Fitting an antibody to a basic surface on a HotDog domain protein

A surface rich in arginine and lysine poses a chemical problem: these long, charged side chains are comfortable in water, and a binder that covers them must replace the interactions it takes away. Here they lay among exposed strands and loops, beside a patch of valine and proline. The target was a HotDog ACOT-type domain-containing protein from unclassified Spirochaetota, and the binder was an antibody Fv. Every structure and outcome here was computed, and none was measured.

Target sequence: MSEEFGLTDRFVVMPREANHYGNVHGGEIMHAADNLAYLIASRYSRKNVVTAKVNELNFRAPVRIGDMVELDGRISRVGRSSMDITICIRAEKLKTGEVFEVADACFTMVAVDENGKPVPIKEK

Starting design: VH: EVQLVQSGAEVKKPGSSVKVSCKASGYSILYSSMHWVRQAPGQSLEWIGYILTATGSTDYNQKFKNRATLTVDNPTNTAYMELSSLRSEDTAFYYCVNEDEEGDYWGQGTLVTVSS VL: DIQLTQSPSTLSASVGDRVTITCRASESINERIPVDYTWFQQKPGKAPKLLMYATDYLQSGVPSRFSGSGSGTEFTLTISSLQPDDFATYYCQQDRAGVYSFGQGTKVEVK

A model of the two together, with the target as the first chain:
């Protein structure tokens, strides 16, 4: 039953995504993570999904303009109508090749019908 | 055949701790949640907390947050619930409940009796 | 933090009766978060048995005389024609992104 399902996303930080000190706004990282969680949960379930909860968010290091962010997401739990998506977030200094941990997040995604009512992930 | 088998009944003194095991057979509990629920004799069900088996992440009912510890040993496919500082009102059946996309699997229950 | 109140607490019924049990959640949280409503059956000396989940989805192996409905903060379990095997205690459960709450139970007993 439980088979690992995951996806990796990457992007380079642009000036528009940073504060005036050159650090990426945490909200930009969170938006990218939420989009990846949505994509993974949507593809796994083939249902409409919504984010119900964000767990275990711990930023360890800032990300700066010109860094590459890598988000590695995978399903970490599957329940009746919900899924947890764990996303490990790293960054790379493109000039030096240095890779460092940025954050981890866990998103609880719920499969829903057109009215927002939970539905089973597995068809009967 | 899919089963959750819990450790046997325990009799404990007030102030001590108990650790109940819950071993899954016939399937892997990885990538699921293991919940623990108790039921005092003649009373309703009470949620203790859960552990996410892949990450070890836990969440607890506020009532038990200071006394309950949930763990999992993935190589042995076994989850554990430890409850410390036991009191007589902790006398109950303790159930492990594994939730996945097929539904719920319940252990047979473990009676923990706390008496002096 | 969510309290679930079942009604009635005890119900006396005969074989063949239509039985309805109601579960109502408190309104202490006003967010529109997807909530999974679940029903369990429990007989003396046994672990609870899953009957329904996601409001109106029947668990595999559960007889079709069981059905569920509801929306918002009020949910019901209906047994269309009570059978001898259905005398038991019934619990509703709410699952809020992994956090469980249980109702106090409804005992269905022989009239």
């Amino acid at each position: 039953m439980s088979e690992e399902f995951g996806l990796t996303d990457r992007f380079v930080v642009m000036p528009r995504e940073a504060n005036h000190y050159g650090n990426v706004h945490g909200g930009e990282i969170m938006h990218a993570a939420d989009n990846l969680a949505y994509l993974i949960a949507s593809r796994y379930s083939r249902k409409n999904v919504v984010t119900a909860k964000v767990n275990e968010l711990n930023f360890r290091a800032p990300v700066r303009i010109g860094d590459m962010v890598e988000l590695d997401g995978r399903i970490s739990r599957v329940g009746r109508s919900s899924m947890d998506i764990t996303i490990c977030i790293r960054a790379e200094k493109l000039k030096t090749g240095e890779v460092f941990e940025v954050a981890d997040a866990c998103f609880t995604m719920v499969a829903v019908d057109e009215n927002g009512k939970p539905v089973p992930i597995k068809e009967k | 055949e899919v089963q959750l088998v819990q450790s046997g009944a325990e009799v404990k003194k007030p102030g001590s701790s108990v650790k109940v095991s819950c071993k899954a057979s016939g399937y892997s509990i990885l990538y699921s949640s293991m919940h623990w629920v108790r039921q005092a004799p003649g009373q309703s069900l009470e949620w203790i907390g859960y552990i996410l088996t892949a990450t070890g992440s836990t969440d607890y009912n506020q009532k038990f947050k200071n006394r309950a510890t949930l763990t999992v040993d993935n190589p042995t496919n076994t989850a554990y619930m430890e409850l410390s500082s036991l009191r007589s009102e902790d006398t109950a059946f303790y159930y492990c409940v594994n939730e996945d996309e097929e539904g719920d699997y319940w252990g047979q229950g473990t009676l923990v009796t706390v008496s002096s | 933090d969510i309290q679930l109140t079942q009604s009635p607490s005890t119900l006396s019924a005969s074989v063949g009766d239509r039985v309805t049990i109601t579960c109502r959640a408190s309104e202490s949280i006003n967010e529109r978060i997807p909530v999974d409503y679940t029903w369990f059956q429990q007989k003396p000396g046994k672990a609870p048995k899953l009957l329904m989940y996601a409001t109106d989805y029947l668990q595999s192996g559960v007889p079709s005389r069981f059905s569920g409905s509801g929306s918002g903060t009020e949910f019901t379990l209906t047994i269309s024609s009570l059978q001898p095997d259905d005398f038991a205690t019934y619990y509703c459960q709410q699952d809020r992104a992994g956090v469980y709450s249980f109702g106090q139970g409804t005992k269905v007993e022989v009239k």

Binder residues are marked HC for the heavy chain or LC for the light chain, and unmarked residues belong to the target. Numbering runs sequentially along each chain, without an antibody numbering scheme. Each round changed the incumbent, the best design up to that point.

In the starting model, HC E99, HC D104 and LC D36 formed salt bridges with the target's R80. The first two heavy-chain binding loops lay against S76, R77 and V78, while the light chain covered the nonpolar patch and the loop from K117 to P120.

Round 1 tried HC S33->P and LC V35->I. The serine had rested against R77, and the valine had grazed P118. The variant ranked far lower and was dropped. Both replacements kept those contacts, and LC D36 gained a hydrogen bond to S81, but HC E99 lost its salt bridge to R80, HC D100 its backbone hydrogen bond to R80, and HC A54 its packing on S76. Proline's rigid backbone may have disturbed the neighbouring loops.

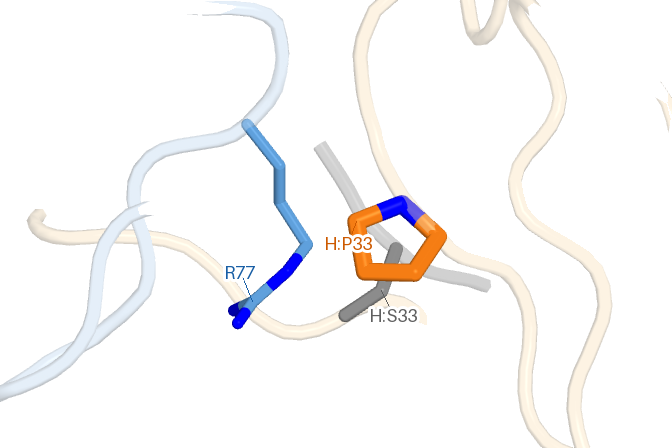
HC S33->P beside target R77, with the old side chain gray, the new one orange and target residues blue. The close-ups each come from a single predicted structure, whose polar contacts are dashed; the text counts only contacts that most of the models share.

Round 2 combined LC P34->V and LC Y57->P. The original proline had nestled among V50, V110, V112 and P118, and the tyrosine had lain against P120. This design was predicted to bind far worse and was discarded. It could not be placed reliably on the target, so its contacts offered no explanation. Removing one proline and adding another may have reshaped both loops.

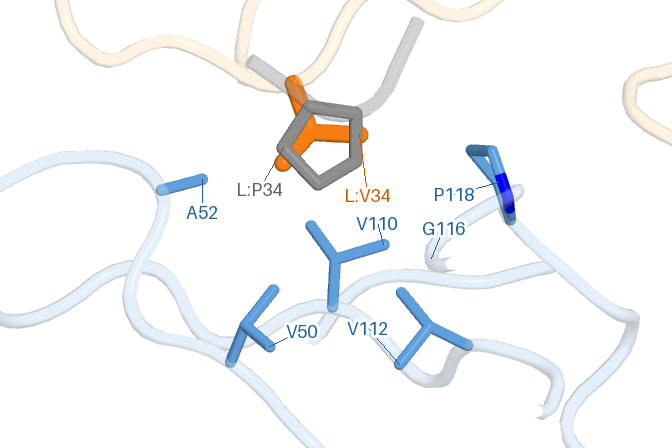
LC P34->V with target V50, V110, V112 and P118.

Round 3 made HC D59->N and LC V35->L. The aspartate had formed a salt bridge with K53, while the valine sat at the edge of P118. The pair ranked lower, so the incumbent stayed. Leucine remained peripheral, and asparagine found no lasting partner. The hydrogen bonds from HC Y50 to K53 and HC D100 to R80 also disappeared. Asparagine has aspartate's shape without its charge, making the lost ion pair a plausible cause.

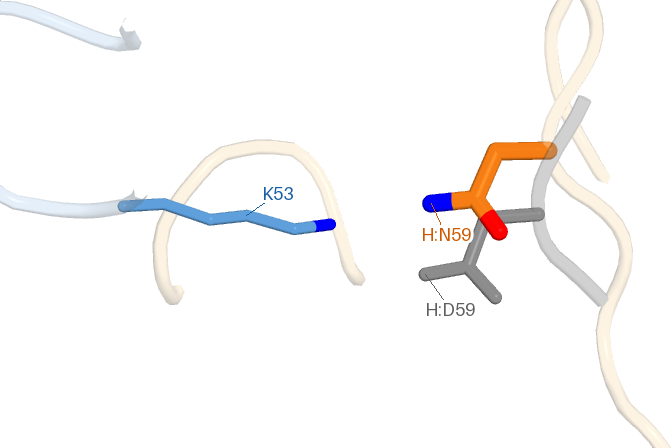
HC D59->N beside target K53.

Round 4 brought together HC E99->K, LC I33->Q and LC T55->I. The glutamate had packed against G79 and R80, bonding to both the backbone and the charged tip of that arginine. The other two had only brushed A52 and K117, respectively. Predicted binding was worse, and the changes were dropped. Glutamine stayed marginal, the new isoleucine leaned on K117, and HC Y50 lost its bond to K53. Lysine put a positive charge next to R80, probably turning attraction into repulsion.

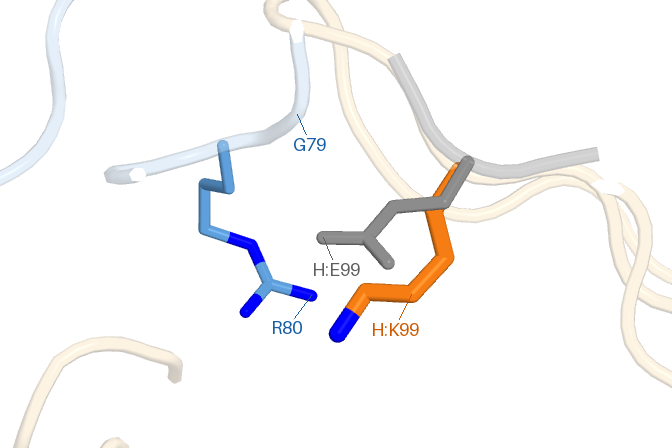
HC E99->K with target G79 and R80.

Round 5 tested LC L58->F and LC D95->N. The leucine had no regular target contact, and the aspartate only just reached R80. The ranking was essentially unchanged, and the incumbent was retained. Phenylalanine skimmed K124 and asparagine skimmed R80. The HC Y50 bond to K53 and the HC E99 salt bridge were lost, so the contacts did not readily explain the tie.

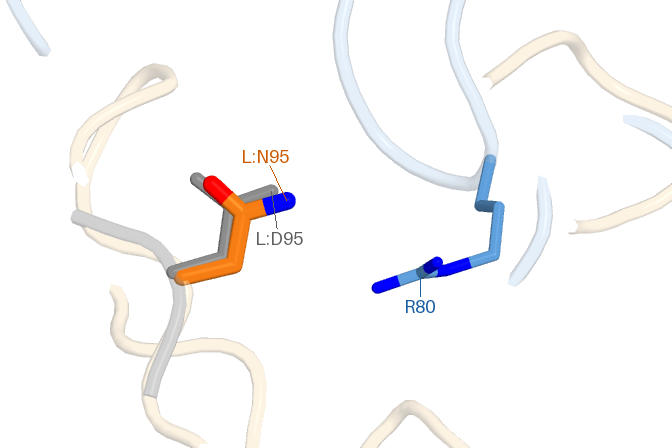
LC D95->N beside target R80.

Round 6 introduced HC Y31->S and HC S32->G. The tyrosine had covered S76 and shared a backbone hydrogen bond with V78, while the serine lay loosely along the same strand. The variant ranked about level and was not adopted. Glycine made a backbone bond to S76, and light-chain packing appeared at K117 and T108. These gains may have offset the loss of the tyrosine's contacts and of other heavy-chain contacts with S76, R77 and R80.

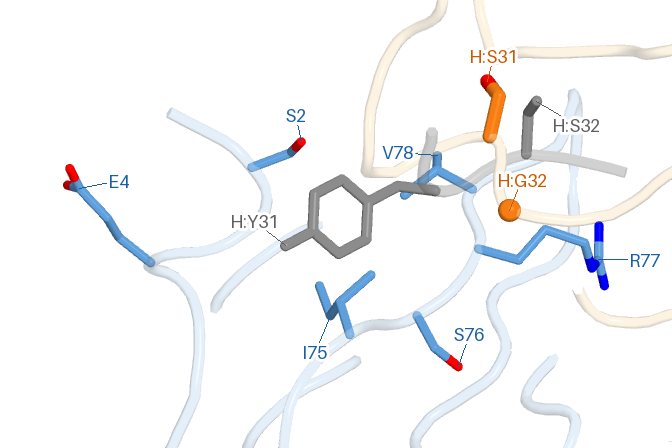
HC Y31->S and HC S32->G along target S76, R77 and V78.

Round 7 paired HC D100->N with LC D36->E. Both aspartates had engaged R80, the first through its backbone and the second through a salt bridge. The result was predicted to bind better and became the incumbent. Asparagine made only glancing contacts, but glutamate kept the salt bridge, packed against R80 and P118, and hydrogen-bonded to S81. LC Q93 also gained a hydrogen bond to R80, and LC A54 settled on V119. Glutamate's extra methylene probably improved its reach, though neither change was tested alone.

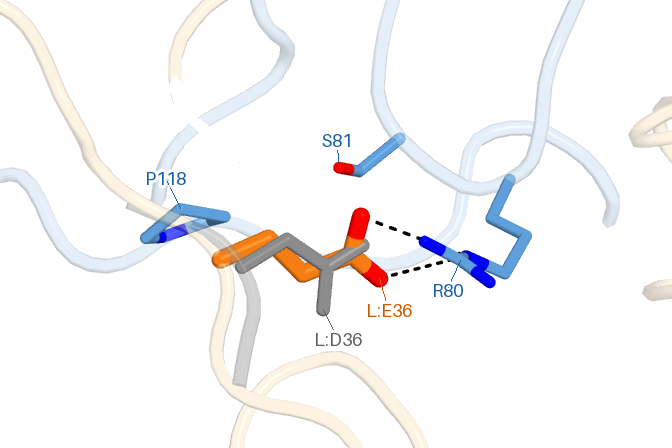
LC D36->E with target R80, S81 and P118.

Round 8 applied LC A54->S and LC T55->V. The alanine had rested on V119 and bonded through its backbone to K117, which the threonine lightly touched. This variant ranked lower and was set aside. Serine kept the K117 bond and added one to the backbone of P118, but the V119 packing went, and valine made no steady contact. HC E99 also lost its hold on R80. The new hydrogen bond apparently did not repay these losses.

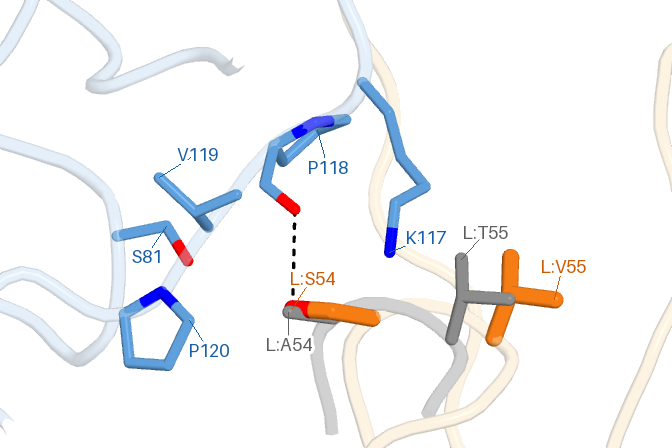
LC A54->S and LC T55->V near target K117, P118 and V119.

Round 9 made HC L52->T and HC A54->D, where leucine had packed against R77 and alanine against S76. The design ranked higher, and both changes were carried forward. Each packing contact survived, aspartate added a salt bridge to R74, and HC E101 gained a hydrogen bond to the backbone of M1. Engaging another arginine while preserving the existing fit was the likely benefit.

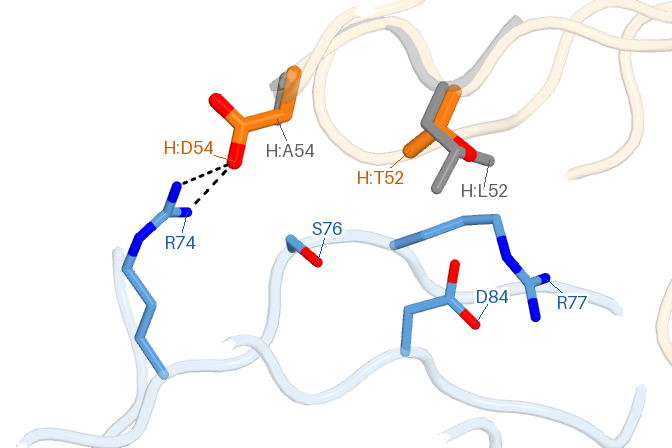
HC L52->T and HC A54->D with target R74, S76 and R77.

Round 10 tried HC D54->G and LC T55->L. The aspartate had contacted R74 and S76, and the threonine had grazed K117. The variant was predicted to bind worse, leaving the incumbent in place. Glycine lost both contacts, and the HC E101 bond to M1 vanished. Leucine lay against K117, which seemingly could not make up for the missing salt bridge and packing.

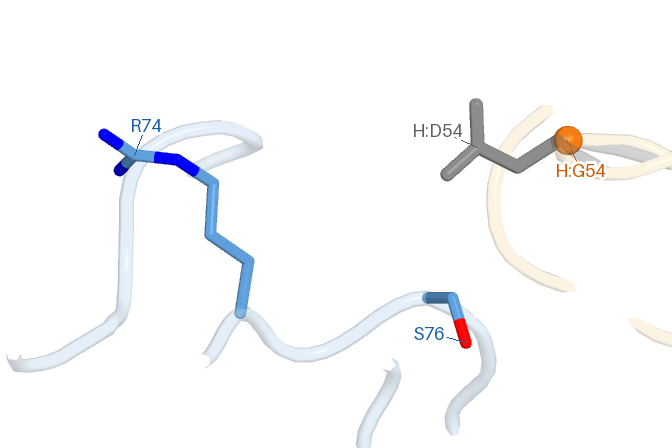
HC D54->G with target R74 and S76.

Round 11 combined HC E102->Y and LC Y57->D. The glutamate had packed and formed a salt bridge with K122, and the tyrosine had covered P120. The pair ranked far lower and was rejected. The new tyrosine touched K122 without the charge pairing, while aspartate scarcely reached P120 or K124. Around R80, HC E99 lost its packing and hydrogen bond, and LC D95 lost a salt bridge it had formed by then. Aromatic rings stack well on proline, so a short acid was probably a poor substitute there.

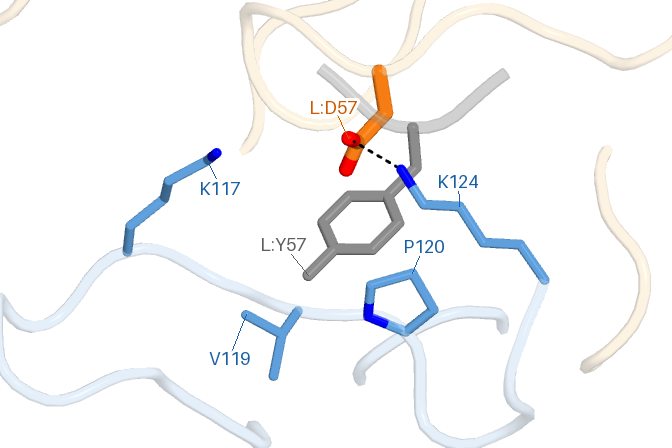
LC Y57->D near target P120 and K124.

Round 12 introduced HC S32->D, HC S33->E and LC D95->E. The first serine had brushed R77 and V78, the second had packed against R77, and the aspartate had paired with R80. Predicted binding was far worse, and the incumbent stood. Yet HC E33 added a salt bridge to R77, HC D32 grazed it, and LC E95 kept the bridge to R80. The contacts did not explain the drop, although crowding adjacent acids into one loop may have been costly.

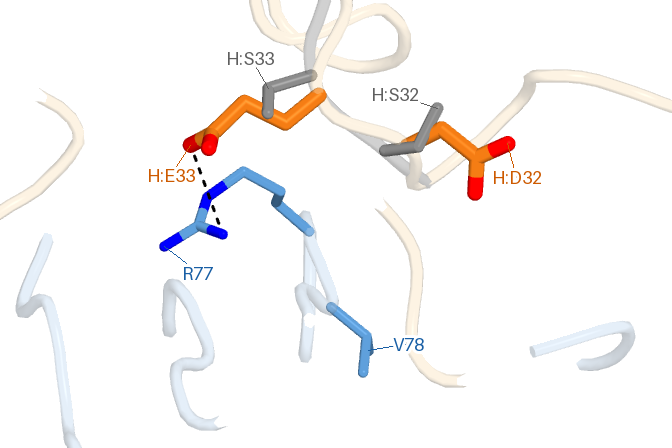
HC S32->D and HC S33->E with target R77 and V78.

Round 13 tested HC D54->A and LC E36->D, restoring two starting residues. The aspartate had engaged R74 and S76, and the glutamate R80, S81 and P118. The variant ranked lower and was not kept. Alanine retained only the S76 packing, and the shorter acid only the R80 salt bridge. This supported the value of charge at one position and reach at the other, without separating them.

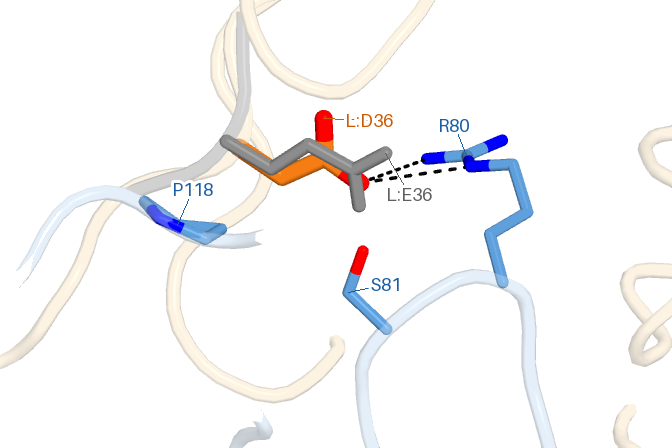
LC E36->D with target R80, S81 and P118.

Round 14 made LC D95->E, LC G98->L and LC Y100->W. The aspartate had formed a salt bridge with R80, the glycine had no steady partner, and the tyrosine had skimmed R80. The design was predicted to bind better and took over as incumbent. Glutamate preserved the bridge, tryptophan stayed marginal, leucine lay against R77, and LC T38 gained packing on R80. Arginine's stem can support nonpolar contact, so leucine plausibly helped, but the gain belonged to the set.

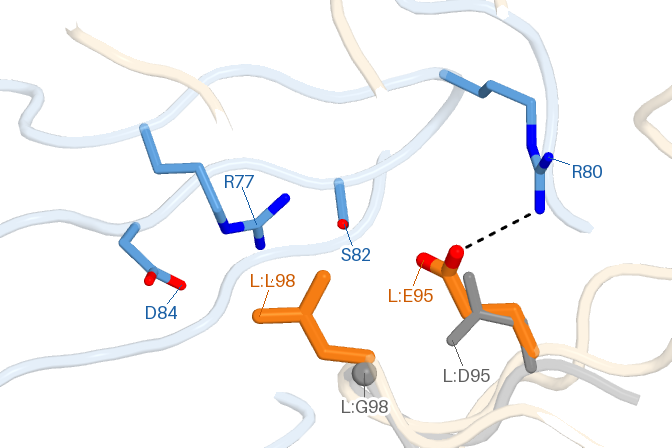
LC D95->E and LC G98->L near target R77 and R80.

Round 15 tried HC T52->E, HC D54->Y and HC E102->D. The threonine had rested on R77, the aspartate had engaged R74 and S76, and the glutamate by then only brushed K124. The variant ranked lower and was dropped. HC E52 still touched R77 but pressed close to the acidic D84, and tyrosine kept the S76 contact without the R74 bridge. Repulsion and lost pairing probably outweighed a new salt bridge from HC D102 to K122.

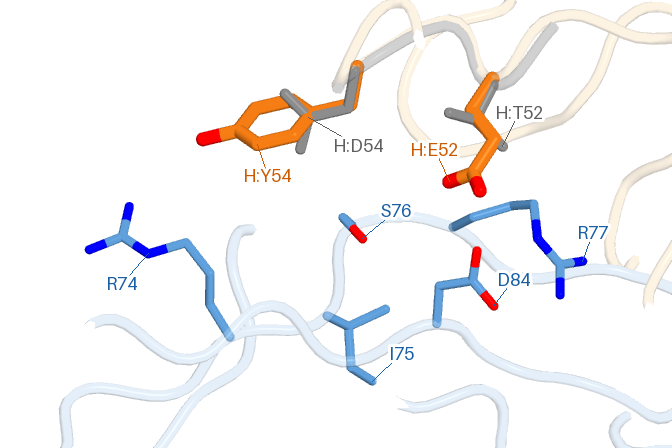
HC T52->E and HC D54->Y with target R74, S76, R77 and D84.

The best design overall came from round 14 and ranked far higher than the start, with a confidently predicted interface. It carried HC L52->T, HC A54->D, HC D100->N, LC D36->E, LC D95->E, LC G98->L and LC Y100->W.

Final design: VH: EVQLVQSGAEVKKPGSSVKVSCKASGYSILYSSMHWVRQAPGQSLEWIGYITTDTGSTDYNQKFKNRATLTVDNPTNTAYMELSSLRSEDTAFYYCVNENEEGDYWGQGTLVTVSS VL: DIQLTQSPSTLSASVGDRVTITCRASESINERIPVEYTWFQQKPGKAPKLLMYATDYLQSGVPSRFSGSGSGTEFTLTISSLQPDDFATYYCQQERALVWSFGQGTKVEVK

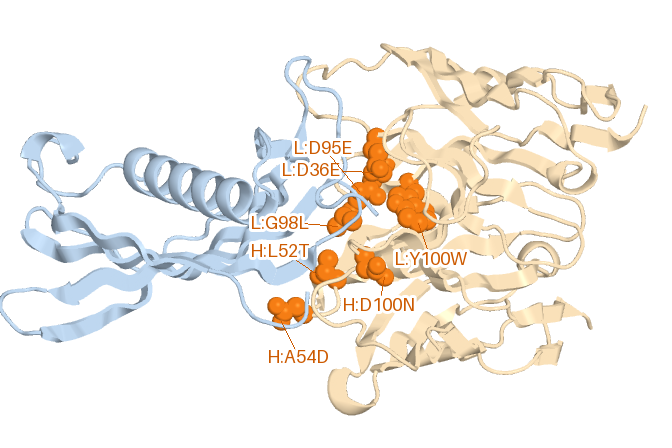
The whole final complex, with the target pale blue, the binder pale orange and side chains that differ from the start as orange spheres.

The predictions favored a binder that surrounded the target's R80 with acids at HC 99, HC 104, LC 36 and LC 95, with glutamate's reach at LC 36. Along the adjoining strand, they favored aspartate at HC 54 facing R74, and uncharged side chains at HC 52 and LC 98 against R77. The best model also kept LC P34 on the valine patch, LC A54 against V119, and tyrosines at LC 53 and LC 57 over P120.

Because changes came in groups, the warnings are inferences. The predictions argued against a positive charge at HC 99, removing the acid at HC 54 or HC 59, and adding or removing prolines at the loop positions tested. They also disfavored adding acids indiscriminately, whether beside D84, in place of the ring over P120, or together at HC 32 and HC 33. On this basic surface, negative charge was favored where it met a particular partner and left the surrounding fit intact.